Target: a toxin from Flavobacteriales bacterium, possibly one domain of it: MRLIVSRAAADDLEGIWLYTVEHWSVEQADRYVRLILDAFDRIKRDPGAGKTFGHVRLGYLGLKAGSHVVFYRPDHTDRTIEIIRVLHGRMDPESRLKP
Starting binder, a nanobody numbered sequentially along the chain: QVQLVESGGGLVQAGDSLRLSCAASGRTFSIAITAWFRQAPGKEREFVAAIDWKGGLEYYADSVRGRFTISKDNAKNTVNLRMNSLKSEDTAIYYCAASERDNLYLVRREGFYDYWGQGTQVTVSS

Co-folded model of the target and the binder:
């Protein structure tokens, strides 16, 4: 399946990188973002790997990557997976995932 | 040293499809990300789409998502942009760009790309 990274998810990744650089180092930020990108590869290979968030949004799945959750939506008709957001595990996904 | 050459531009009618190609030559093995940008008359150059060569992750501007498809052909060292359901707003010079860096969160930024093609004109008439 094709994996598409949304504008919002790309912005989330940049914010995560910048935050990690500010508090740790460039090397640690690169390693941490790579950990998240490895989760994207896992999602591409197994779109069902994440857990459902039925009470937040229908069709969305979440896969934990470090301290963040990768929120994504498979589309079996188009055979695509959209990466919607990459949010810290303590963030409220309902307010961030509204259509 | 990387050289990029765009092809496939032309004049089409609204609703038509068009396929752009970006052929890379030189040290092509070093390219991590290839993208398309466009510039309409009187406007700033804007991001259209990008693809990373390693993972095949696809990135789209909101204005083209669902209509345009970026793809790569490793054997030919080419990246293609298939543009469906073209609108007059898609009229622009389309540029191919490439980066050796794999900072995938920066793909939408014009300054991220070190290599640029000369551009190919796409004109969509009503």
């Amino acid at each position: 399946m094709r994996l598409i990274v949304s504008r919002a998810a790309a912005d989330d990744l940049e914010g995560i990188w910048l935050y990690t650089v500010e508090h740790w180092s460039v090397e640690q930020a690169d390693r941490y973002v790579r950990l998240i990108l490895d989760a994207f590869d896992r999602i591409k290979r197994d779109p069902g790997a994440g857990k459902t968030f039925g009470h937040v949004r229908l069709g969305y799945l979440g896969l934990k990557a470090g301290s963040h959750v990768v929120f994504y939506r498979p589309d079996h008709t188009d055979r695509t997976i959209e990466i919607i957001r990459v949010l810290h595990g303590r963030m409220d996904p309902e307010s961030r995932l509204k259509p | 040293q990387v050289q990029l050459v765009e092809s496939g531009g032309g004049l089409v009618q609204a609703g038509d499809s068009l396929r752009l190609s970006c052929a890379a030559s030189g040290r092509t093995f070093s390219i991590a990300i290839t993208a398309w940008f466009r510039q309409a008359p009187g406007k700033e150059r804007e991001f259209v789409a990008a693809i990373d060569w390693k993972g095949g992750l696809e990135y789209y501007a909101d204005s083209v998502r669902g209509r345009f498809t970026i793809s790569k052909d490793n054997a030919k060292n080419t990246v293609n942009l298939r543009m469906n359901s073209l609108k007059s707003e898609d009229t622009a010079i389309y540029y191919c760009a490439a980066s050796e860096r794999d900072n995938l969160y920066l793909v939408r930024r014009e300054g991220f790309y070190d290599y640029w093609g000369q551009g190919t004109q796409v004109t969509v008439s009503s």

Every structure and outcome below is one structure prediction model's opinion of the interface; nothing here was measured in a lab.

What happens when isoleucine in place of Gly56, in CDR2, is combined with lysine in place of Leu106, in CDR3?

Result: This variant is predicted to destabilize the complex by a large margin, so the parent sequence stays as it is. In the parent, binder Gly56 only grazes the target's Leu3 and Lys44, while Ile56 packs against Lys44. Next door, however, Gly55 loses its backbone hydrogen bond to Lys44. Leu106 makes slight contact with target Glu14, and Lys106 holds nothing steadily. The bulk of isoleucine may disturb its neighbor, but the pair of replacements can't be separated.

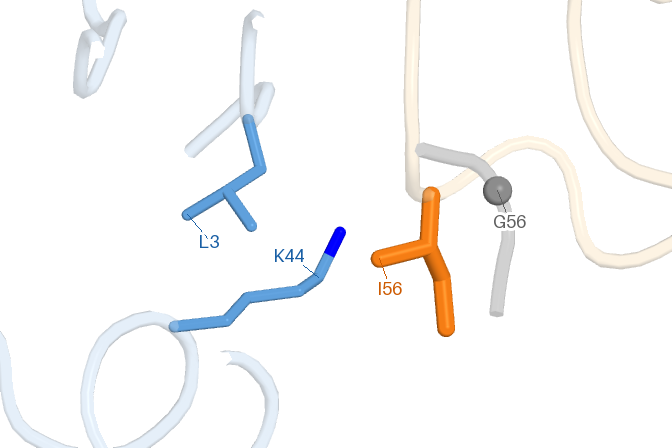
Isoleucine in place of Gly56, with the old side chain in gray, the new one in orange and the target's Leu3 and Lys44 in blue. The close-ups each come from a single predicted structure, whose polar contacts are dashed; a bond that most other predictions lack is treated as absent in the text.

Can the binder take leucine in place of Gly56 together with aspartate in place of Tyr105, in CDR3?

Result: Predicted affinity decreases sharply, and neither replacement is kept. In the parent sequence, Tyr105 packs among the target's Leu13, Glu14, Trp17 and Val33 and hydrogen-bonds to Trp17. The model finds no reliable placement for the variant, so there are no new contacts to compare. Aspartate is small and charged, probably a poor substitute for a large aromatic ring here, though Leu56 could also contribute.

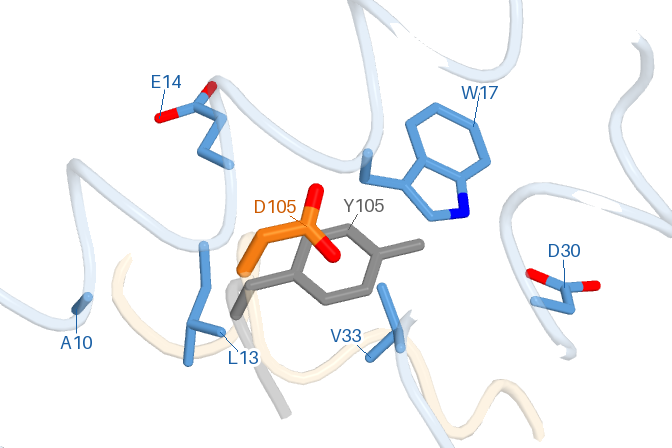
Aspartate in place of Tyr105, shown with target residues Leu13, Glu14, Trp17, Asp30 and Val33.

What do two CDR3 replacements do together: asparagine in place of Leu104 and glycine in place of Arg108?

Result: The variant is expected to be a weaker binder, and the parent sequence is retained. Asn104 still packs on the target's Leu37, as Leu104 does. Arg108 packs on target Arg7, a contact Gly108 can't hold, presumably because it has almost no side chain. Elsewhere, Tyr105 gains a hydrogen bond to Asp30, but Glu58 no longer packs on Arg2 and Tyr60 loses its hydrogen bond to that same arginine.

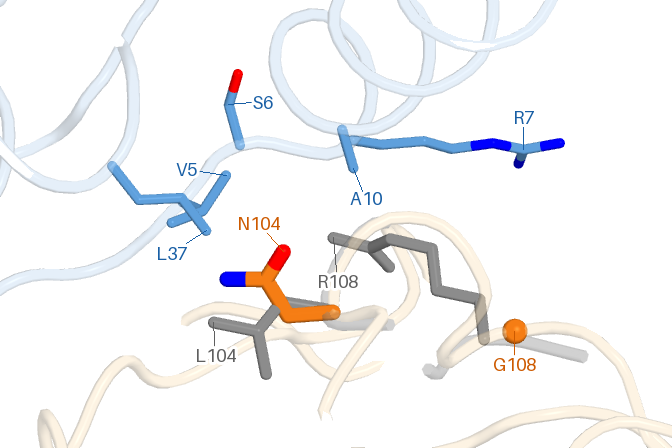
Glycine in place of Arg108 and asparagine in place of Leu104, near target residues Arg7, Ala10 and Leu37.

How much depends on the CDR2 residue Glu58, tested by a single replacement, alanine in place of Glu58?

Result: A great deal, in silico: the variant ranks far lower than the parent sequence, which carries on unchanged. Glu58 forms a salt bridge with the target's Arg2 and packs on it, while its backbone hydrogen-bonds with the backbone of Leu3 and Val5. With Ala58, the model no longer settles on a dependable pose. The likely reason is charge: alanine has none to offer Arg2. Because this is the only replacement, the predicted loss belongs to it.

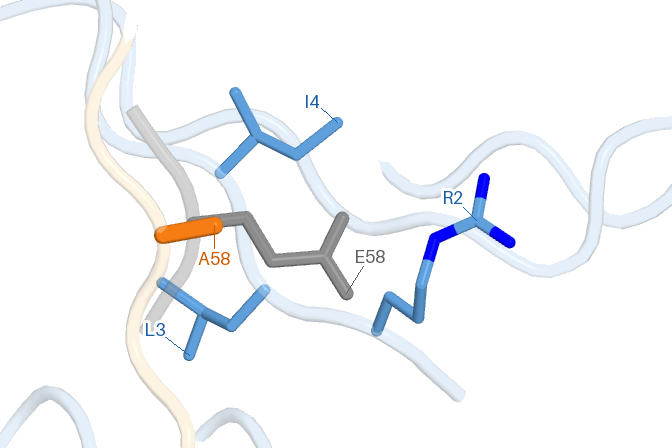
Alanine in place of Glu58, beside the target's Arg2, Leu3 and Ile4.

Does the binder need the hydroxyl of Tyr105? This variant has phenylalanine in place of Tyr105, plus glycine in place of Arg101, also in CDR3.

Result: Predicted affinity is essentially unchanged, and the parent sequence remains the reference. Phe105 still packs on the target's Leu13, Glu14 and Trp17, but gives up the hydrogen bond to Trp17 and the contact with Val33. Position 101 has no steady target contact before or after. The aromatic ring probably matters more than the hydroxyl at position 105.

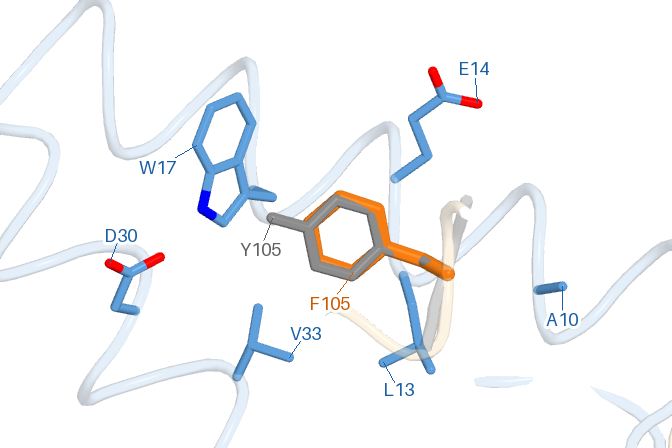
Phenylalanine in place of Tyr105, among the target's Leu13, Glu14, Trp17 and Val33.

Would a shorter acid do at position 58? Here aspartate in place of Glu58 is joined by glutamine in place of Leu106.

Result: The variant underperforms badly in silico and is not carried forward. Asp58 keeps the salt bridge with target Arg2 and the backbone hydrogen bonds with Leu3 and Val5, but it packs on Ile4 rather than Arg2. Gln106 loses the light touch that Leu106 has on Glu14. With so much retained, these contacts don't account for so large a predicted drop, and the two replacements remain entangled.

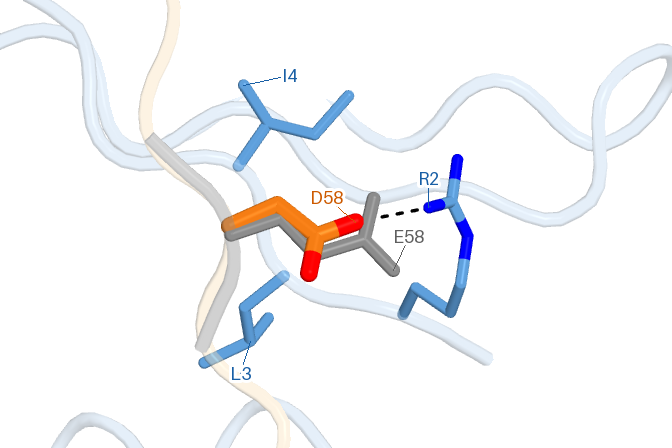
Aspartate in place of Glu58, with the target's Arg2, Leu3 and Ile4.

What follows from isoleucine in place of Leu57, in CDR2, along with tyrosine in place of Arg109, in CDR3?

Result: It is predicted to destabilize the complex, and the parent sequence holds its place. Leu57 packs on the target's Leu3 and Val5; Ile57 keeps Leu3 but trades Val5 for Phe40. Arg109 has a salt bridge with Glu14, which Tyr109 replaces with a hydrogen bond and packing. Around them, Tyr105 stops packing on Glu14 but hydrogen-bonds to Asp30, Arg108 shifts from Arg7 to Ala10, and binder Asp62 now packs on Arg7. Losing a positive charge beside Glu14 may be part of the cost.

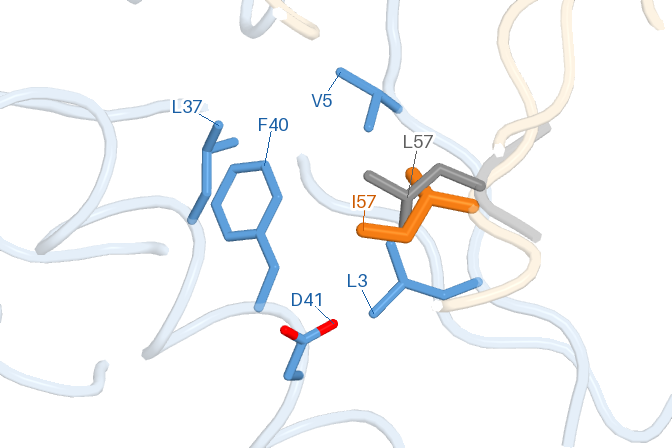
Isoleucine in place of Leu57, near target residues Leu3, Val5 and Phe40.

Can proline in place of Tyr59, in CDR2, work alongside asparagine in place of Arg108?

Result: The predicted answer is a steep loss of affinity, and both replacements are dropped. In the parent sequence, Tyr59 packs on the target's Val5 and Arg108 on Arg7. The variant gets no trustworthy pose, so its contacts can't be read. Proline and asparagine are both smaller than the residues they replace and may cover less of the target, but the model doesn't show which one does the harm.

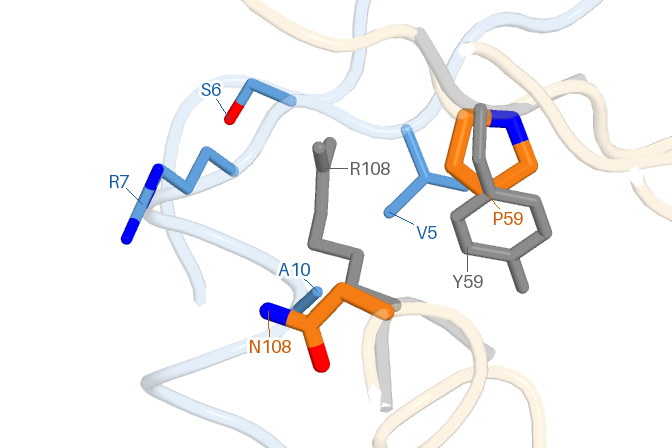
Proline in place of Tyr59 and asparagine in place of Arg108, laid onto the earlier design's pose near the target's Val5, Arg7 and Ala10.

Is an aromatic ring required at position 59, or will leucine in place of Tyr59 serve?

Result: Leucine serves about equally well by prediction; with no gain, the parent sequence is kept. Leu59 packs on the target's Val5, as Tyr59 does, and also on Ala10. Arg108 leaves Arg7 and forms a salt bridge with Glu14, Asp62 packs on Arg7, and Leu57 loses Val5. Since Val5 and Ala10 are both nonpolar, a greasy side chain without a ring plausibly suits them.

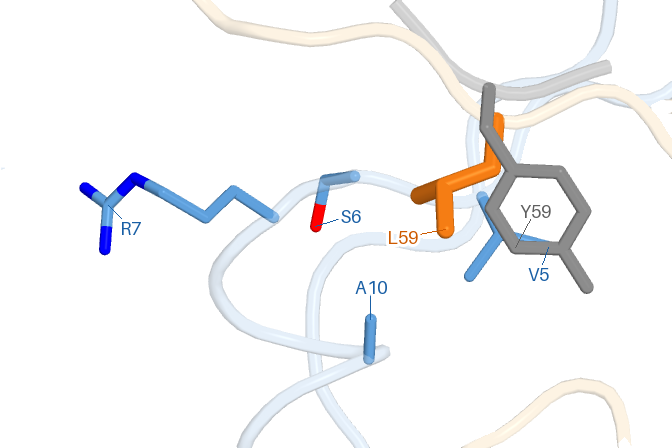
Leucine in place of Tyr59, facing the target's Val5 and Ala10.

Could a large aromatic residue take over at position 58, with tryptophan in place of Glu58 and tyrosine in place of Arg109?

Result: The variant is expected to be a much weaker binder, so the parent sequence goes on unaltered. Two charged contacts are at stake: Glu58 with the target's Arg2, and Arg109 with Glu14. No confident placement emerges for the new residues. Tryptophan brings size but no negative charge for Arg2, which may explain part of the result; the share due to Tyr109 is unknown.

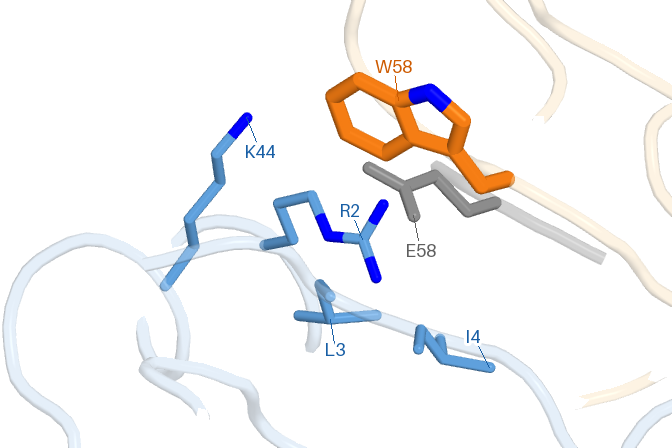
Tryptophan in place of Glu58, alongside the target's Arg2, Leu3 and Ile4.

What if glutamate in place of Tyr105 is paired with leucine in place of Arg109?

Result: This combination ranks far lower than the parent sequence and is set aside. Glu105 still packs on the target's Leu13, Trp17 and Val33 and keeps a hydrogen bond to Trp17, but it loses Glu14 and sits close to Asp30, another negative charge. Leu109 replaces a salt bridge to Glu14 with a passing touch. Leu57, Tyr60 and Arg108 also lose contacts, with Val5, Arg2 and Arg7 respectively. Repulsion between like charges is a reasonable suspect, not an isolated cause.

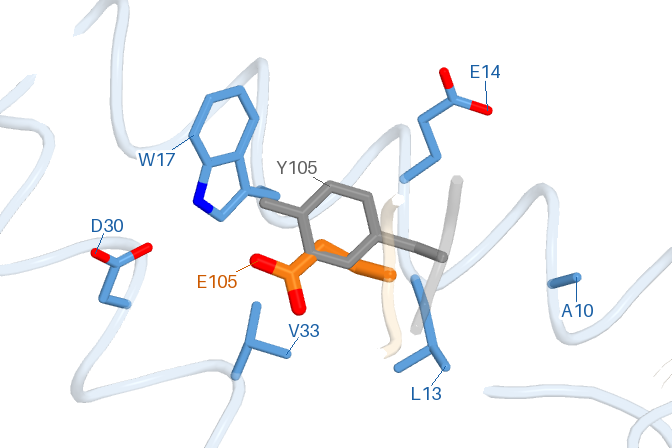
Glutamate in place of Tyr105, with the target's Leu13, Glu14, Trp17, Asp30 and Val33.

Does a longer side chain help in CDR2, with methionine in place of Gly55?

Result: Yes, by prediction: this variant outperforms its parent in silico and becomes the new parent sequence. Gly55 offers only a backbone hydrogen bond to the target's Lys44. Met55 keeps that bond and adds packing on Asp41, probably because it has a side chain long enough to reach. Tyr59 also gains Ala10, Asp62 gains Arg7, and Tyr105 gains a hydrogen bond to Asp30, while Tyr60 loses its hydrogen bond to Arg2 and Arg108 leaves Arg7.

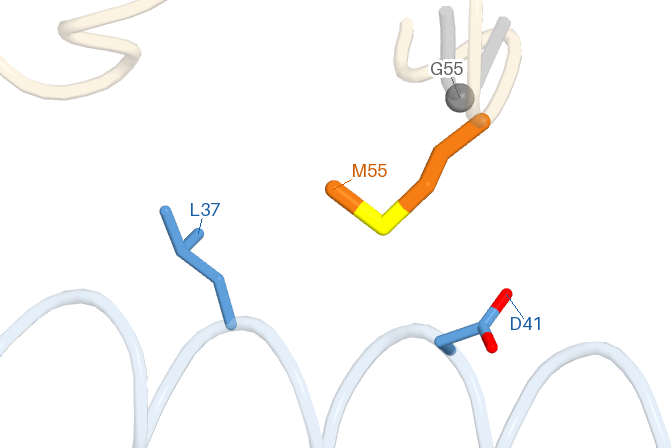
Methionine in place of Gly55, near the target's Leu37 and Asp41.

With Met55 in place, how do lysine in place of Arg108 and asparagine in place of Arg109 fare?

Result: Predicted affinity decreases, and the Met55 parent sequence stands. In that parent, Arg108 packs on the target's Ala10 and forms salt bridges with Asp11 and Glu14. Lys108 keeps only the one with Asp11. Arg109 has its own salt bridge with Glu14, where Asn109 merely brushes past. Asparagine is neutral and can't pair with that acid, a likely contributor to the loss.

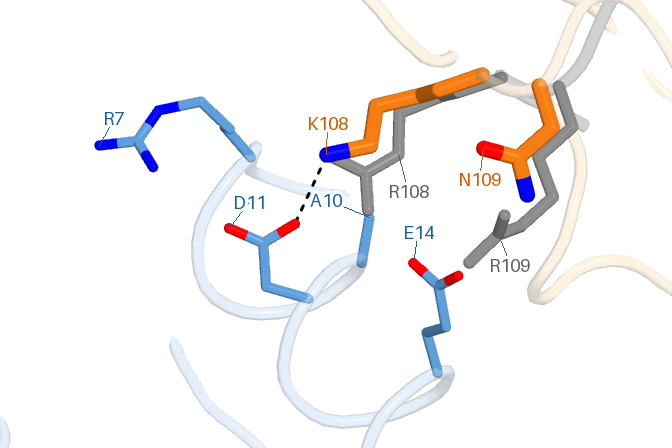
Lysine in place of Arg108 and asparagine in place of Arg109, near the target's Ala10, Asp11 and Glu14.

What does Arg108 contribute by itself, judged by serine in place of Arg108?

Result: The lone replacement gives an expected weaker binder, so Arg108 remains in the parent sequence. Ser108 has no steady contact with the target, giving up Ala10 and the salt bridges with Asp11 and Glu14. Tyr105 also loses its hydrogen bond to Asp30. Serine is short and uncharged, which fits the loss of these contacts.

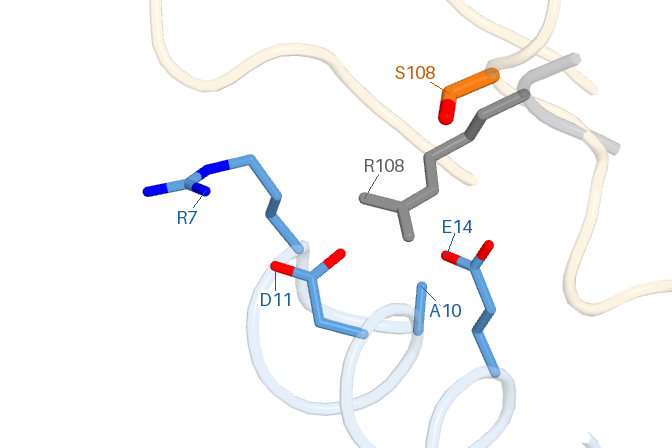
Serine in place of Arg108, opposite the target's Ala10, Asp11 and Glu14.

Can histidine in place of Tyr59 be combined with methionine in place of Arg109?

Result: The pair is predicted to destabilize the complex, and the parent sequence is unchanged. His59 still packs on the target's Val5 but not on Ala10. Met109 finds no steady partner, so Arg109's salt bridge with Glu14 disappears. Arg108 moves onto Arg7, losing Ala10 and Asp11, and Tyr105 drops its hydrogen bond to Asp30. An uncharged residue facing Glu14 is a plausible weakness, though His59 may share the blame.

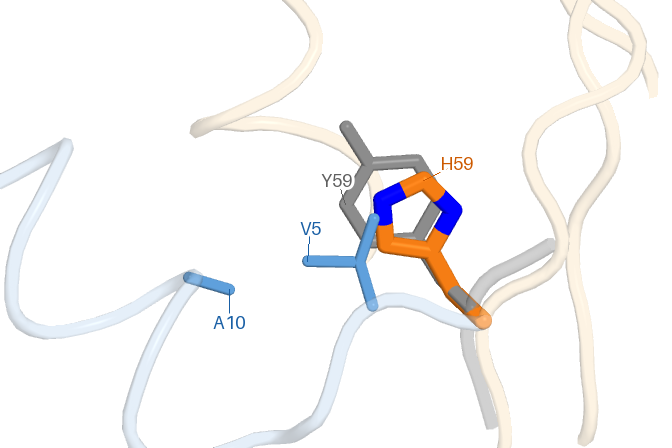
Histidine in place of Tyr59, with the target's Val5 and Ala10.

Could position 108 work with the opposite charge? This variant carries glutamate in place of Arg108 and valine in place of Leu104.

Result: It ranks level with its parent, near enough, and is not carried forward. Glu108 gives up Ala10, Asp11 and Glu14, but packs on the target's Arg7 and forms a salt bridge with it. Val104 still packs on Leu37, and Met55 now reaches Leu37 too. Asp62 loses Arg7, and Tyr105 loses Asp30. Position 108 lies near both acidic and basic target residues, so either charge can probably find a partner.

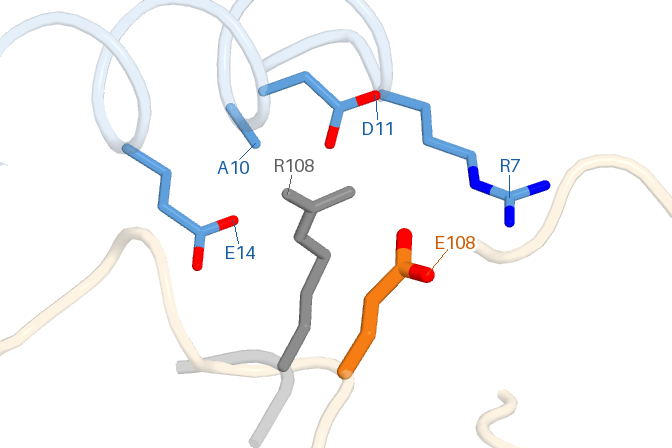
Glutamate in place of Arg108, near the target's Arg7, Asp11 and Glu14.

How does aspartate in place of Tyr105 behave as the only replacement?

Result: Poorly, on the model's view: predicted affinity falls by a wide margin, and Tyr105 stays in the parent sequence. Asp105 still packs on the target's Leu13 and Trp17, but loses Glu14, Val33 and the hydrogen bonds to Trp17 and Asp30. Met55 gains Leu37, evidently not enough to compensate. Aspartate is smaller than tyrosine and brings negative charge toward acidic residues, so both size and charge may count against it.

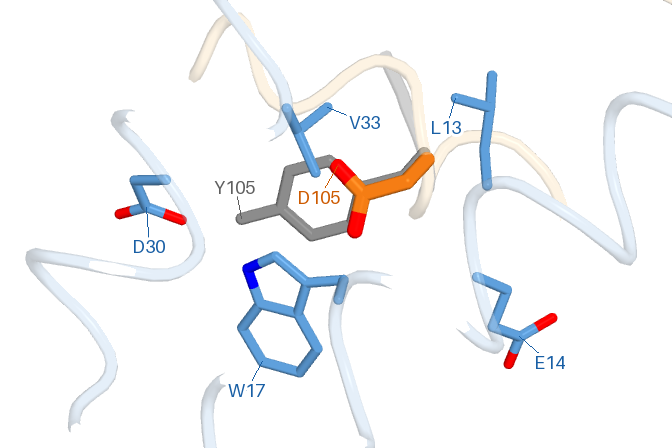
Aspartate in place of Tyr105, among the target's Leu13, Glu14, Trp17, Asp30 and Val33.

What do two new tyrosines do, one in place of Leu57 and the other in place of Arg108?

Result: The variant is predicted to stabilize the complex and replaces its parent. Tyr57 keeps Leu57's packing on the target's Leu3, Val5 and Phe40, and its side chain adds a hydrogen bond to the backbone of Asp41. Tyr108 swaps Arg108's salt bridges for packing on Ser6, Arg7 and Ala10, plus side-chain hydrogen bonds to the backbone of Val5 and Arg7. Leu106 gains Glu14, while Glu58 loses Ile4, Tyr59 loses Ala10 and Asp62 loses Arg7. Tyrosine can both pack and hydrogen-bond, which probably suits these sites, but the gain can't be divided between them.

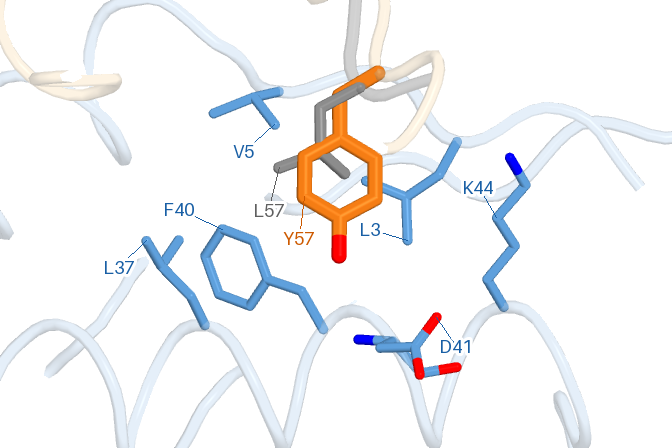
Tyrosine in place of Leu57, with the target's Leu3, Val5, Phe40 and Asp41.

The overall best design is this last variant, with Met55, Tyr57 and Tyr108. It is predicted to be a far stronger binder than the starting nanobody.

Final binder: QVQLVESGGGLVQAGDSLRLSCAASGRTFSIAITAWFRQAPGKEREFVAAIDWKMGYEYYADSVRGRFTISKDNAKNTVNLRMNSLKSEDTAIYYCAASERDNLYLVYREGFYDYWGQGTQVTVSS

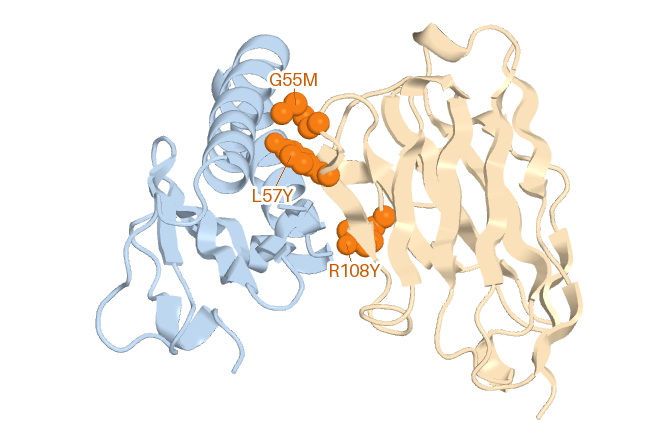
The whole final complex, with the target in pale blue, the binder in pale orange and the side chains that differ from the start as orange spheres.

The predictions favor a binder that pairs charges at the edges of this site and fills its middle with large, partly greasy side chains. Position 58 calls for glutamate, facing the target's Arg2. Alanine alone is very costly there, and aspartate and tryptophan also do badly, though only in company with other replacements.

Position 105 wants an aromatic ring against Leu13, Glu14 and Trp17. Phenylalanine roughly matches tyrosine, while acidic residues are best avoided: aspartate fails on its own, and glutamate fails as part of a pair.

In CDR2, a long, flexible methionine at position 55 is favored over glycine. Position 57 needs a side chain that packs on Leu3, and tyrosine looks promising because it also reaches Phe40 and Asp41. Position 59 should cover Val5, with tyrosine or leucine. Larger residues at Gly56 appear only in variants that fare much worse, so caution is sensible there, not certainty.

In CDR3, position 108 is adaptable. Arginine, glutamate and tyrosine all find partners, and tyrosine appears in the best design, whereas serine alone is unfavorable. Arginine at position 109 is worth keeping for its salt bridge with Glu14, and in the final model with Asp11 as well; every replacement tried there accompanies a predicted loss, but never by itself. Position 104 needs only modest packing on Leu37, which valine also provides.

The final model also shows salt bridges from binder Arg65 to target Glu82 and from binder Asp102 to target Arg34. Neither position is varied here, so their importance remains open.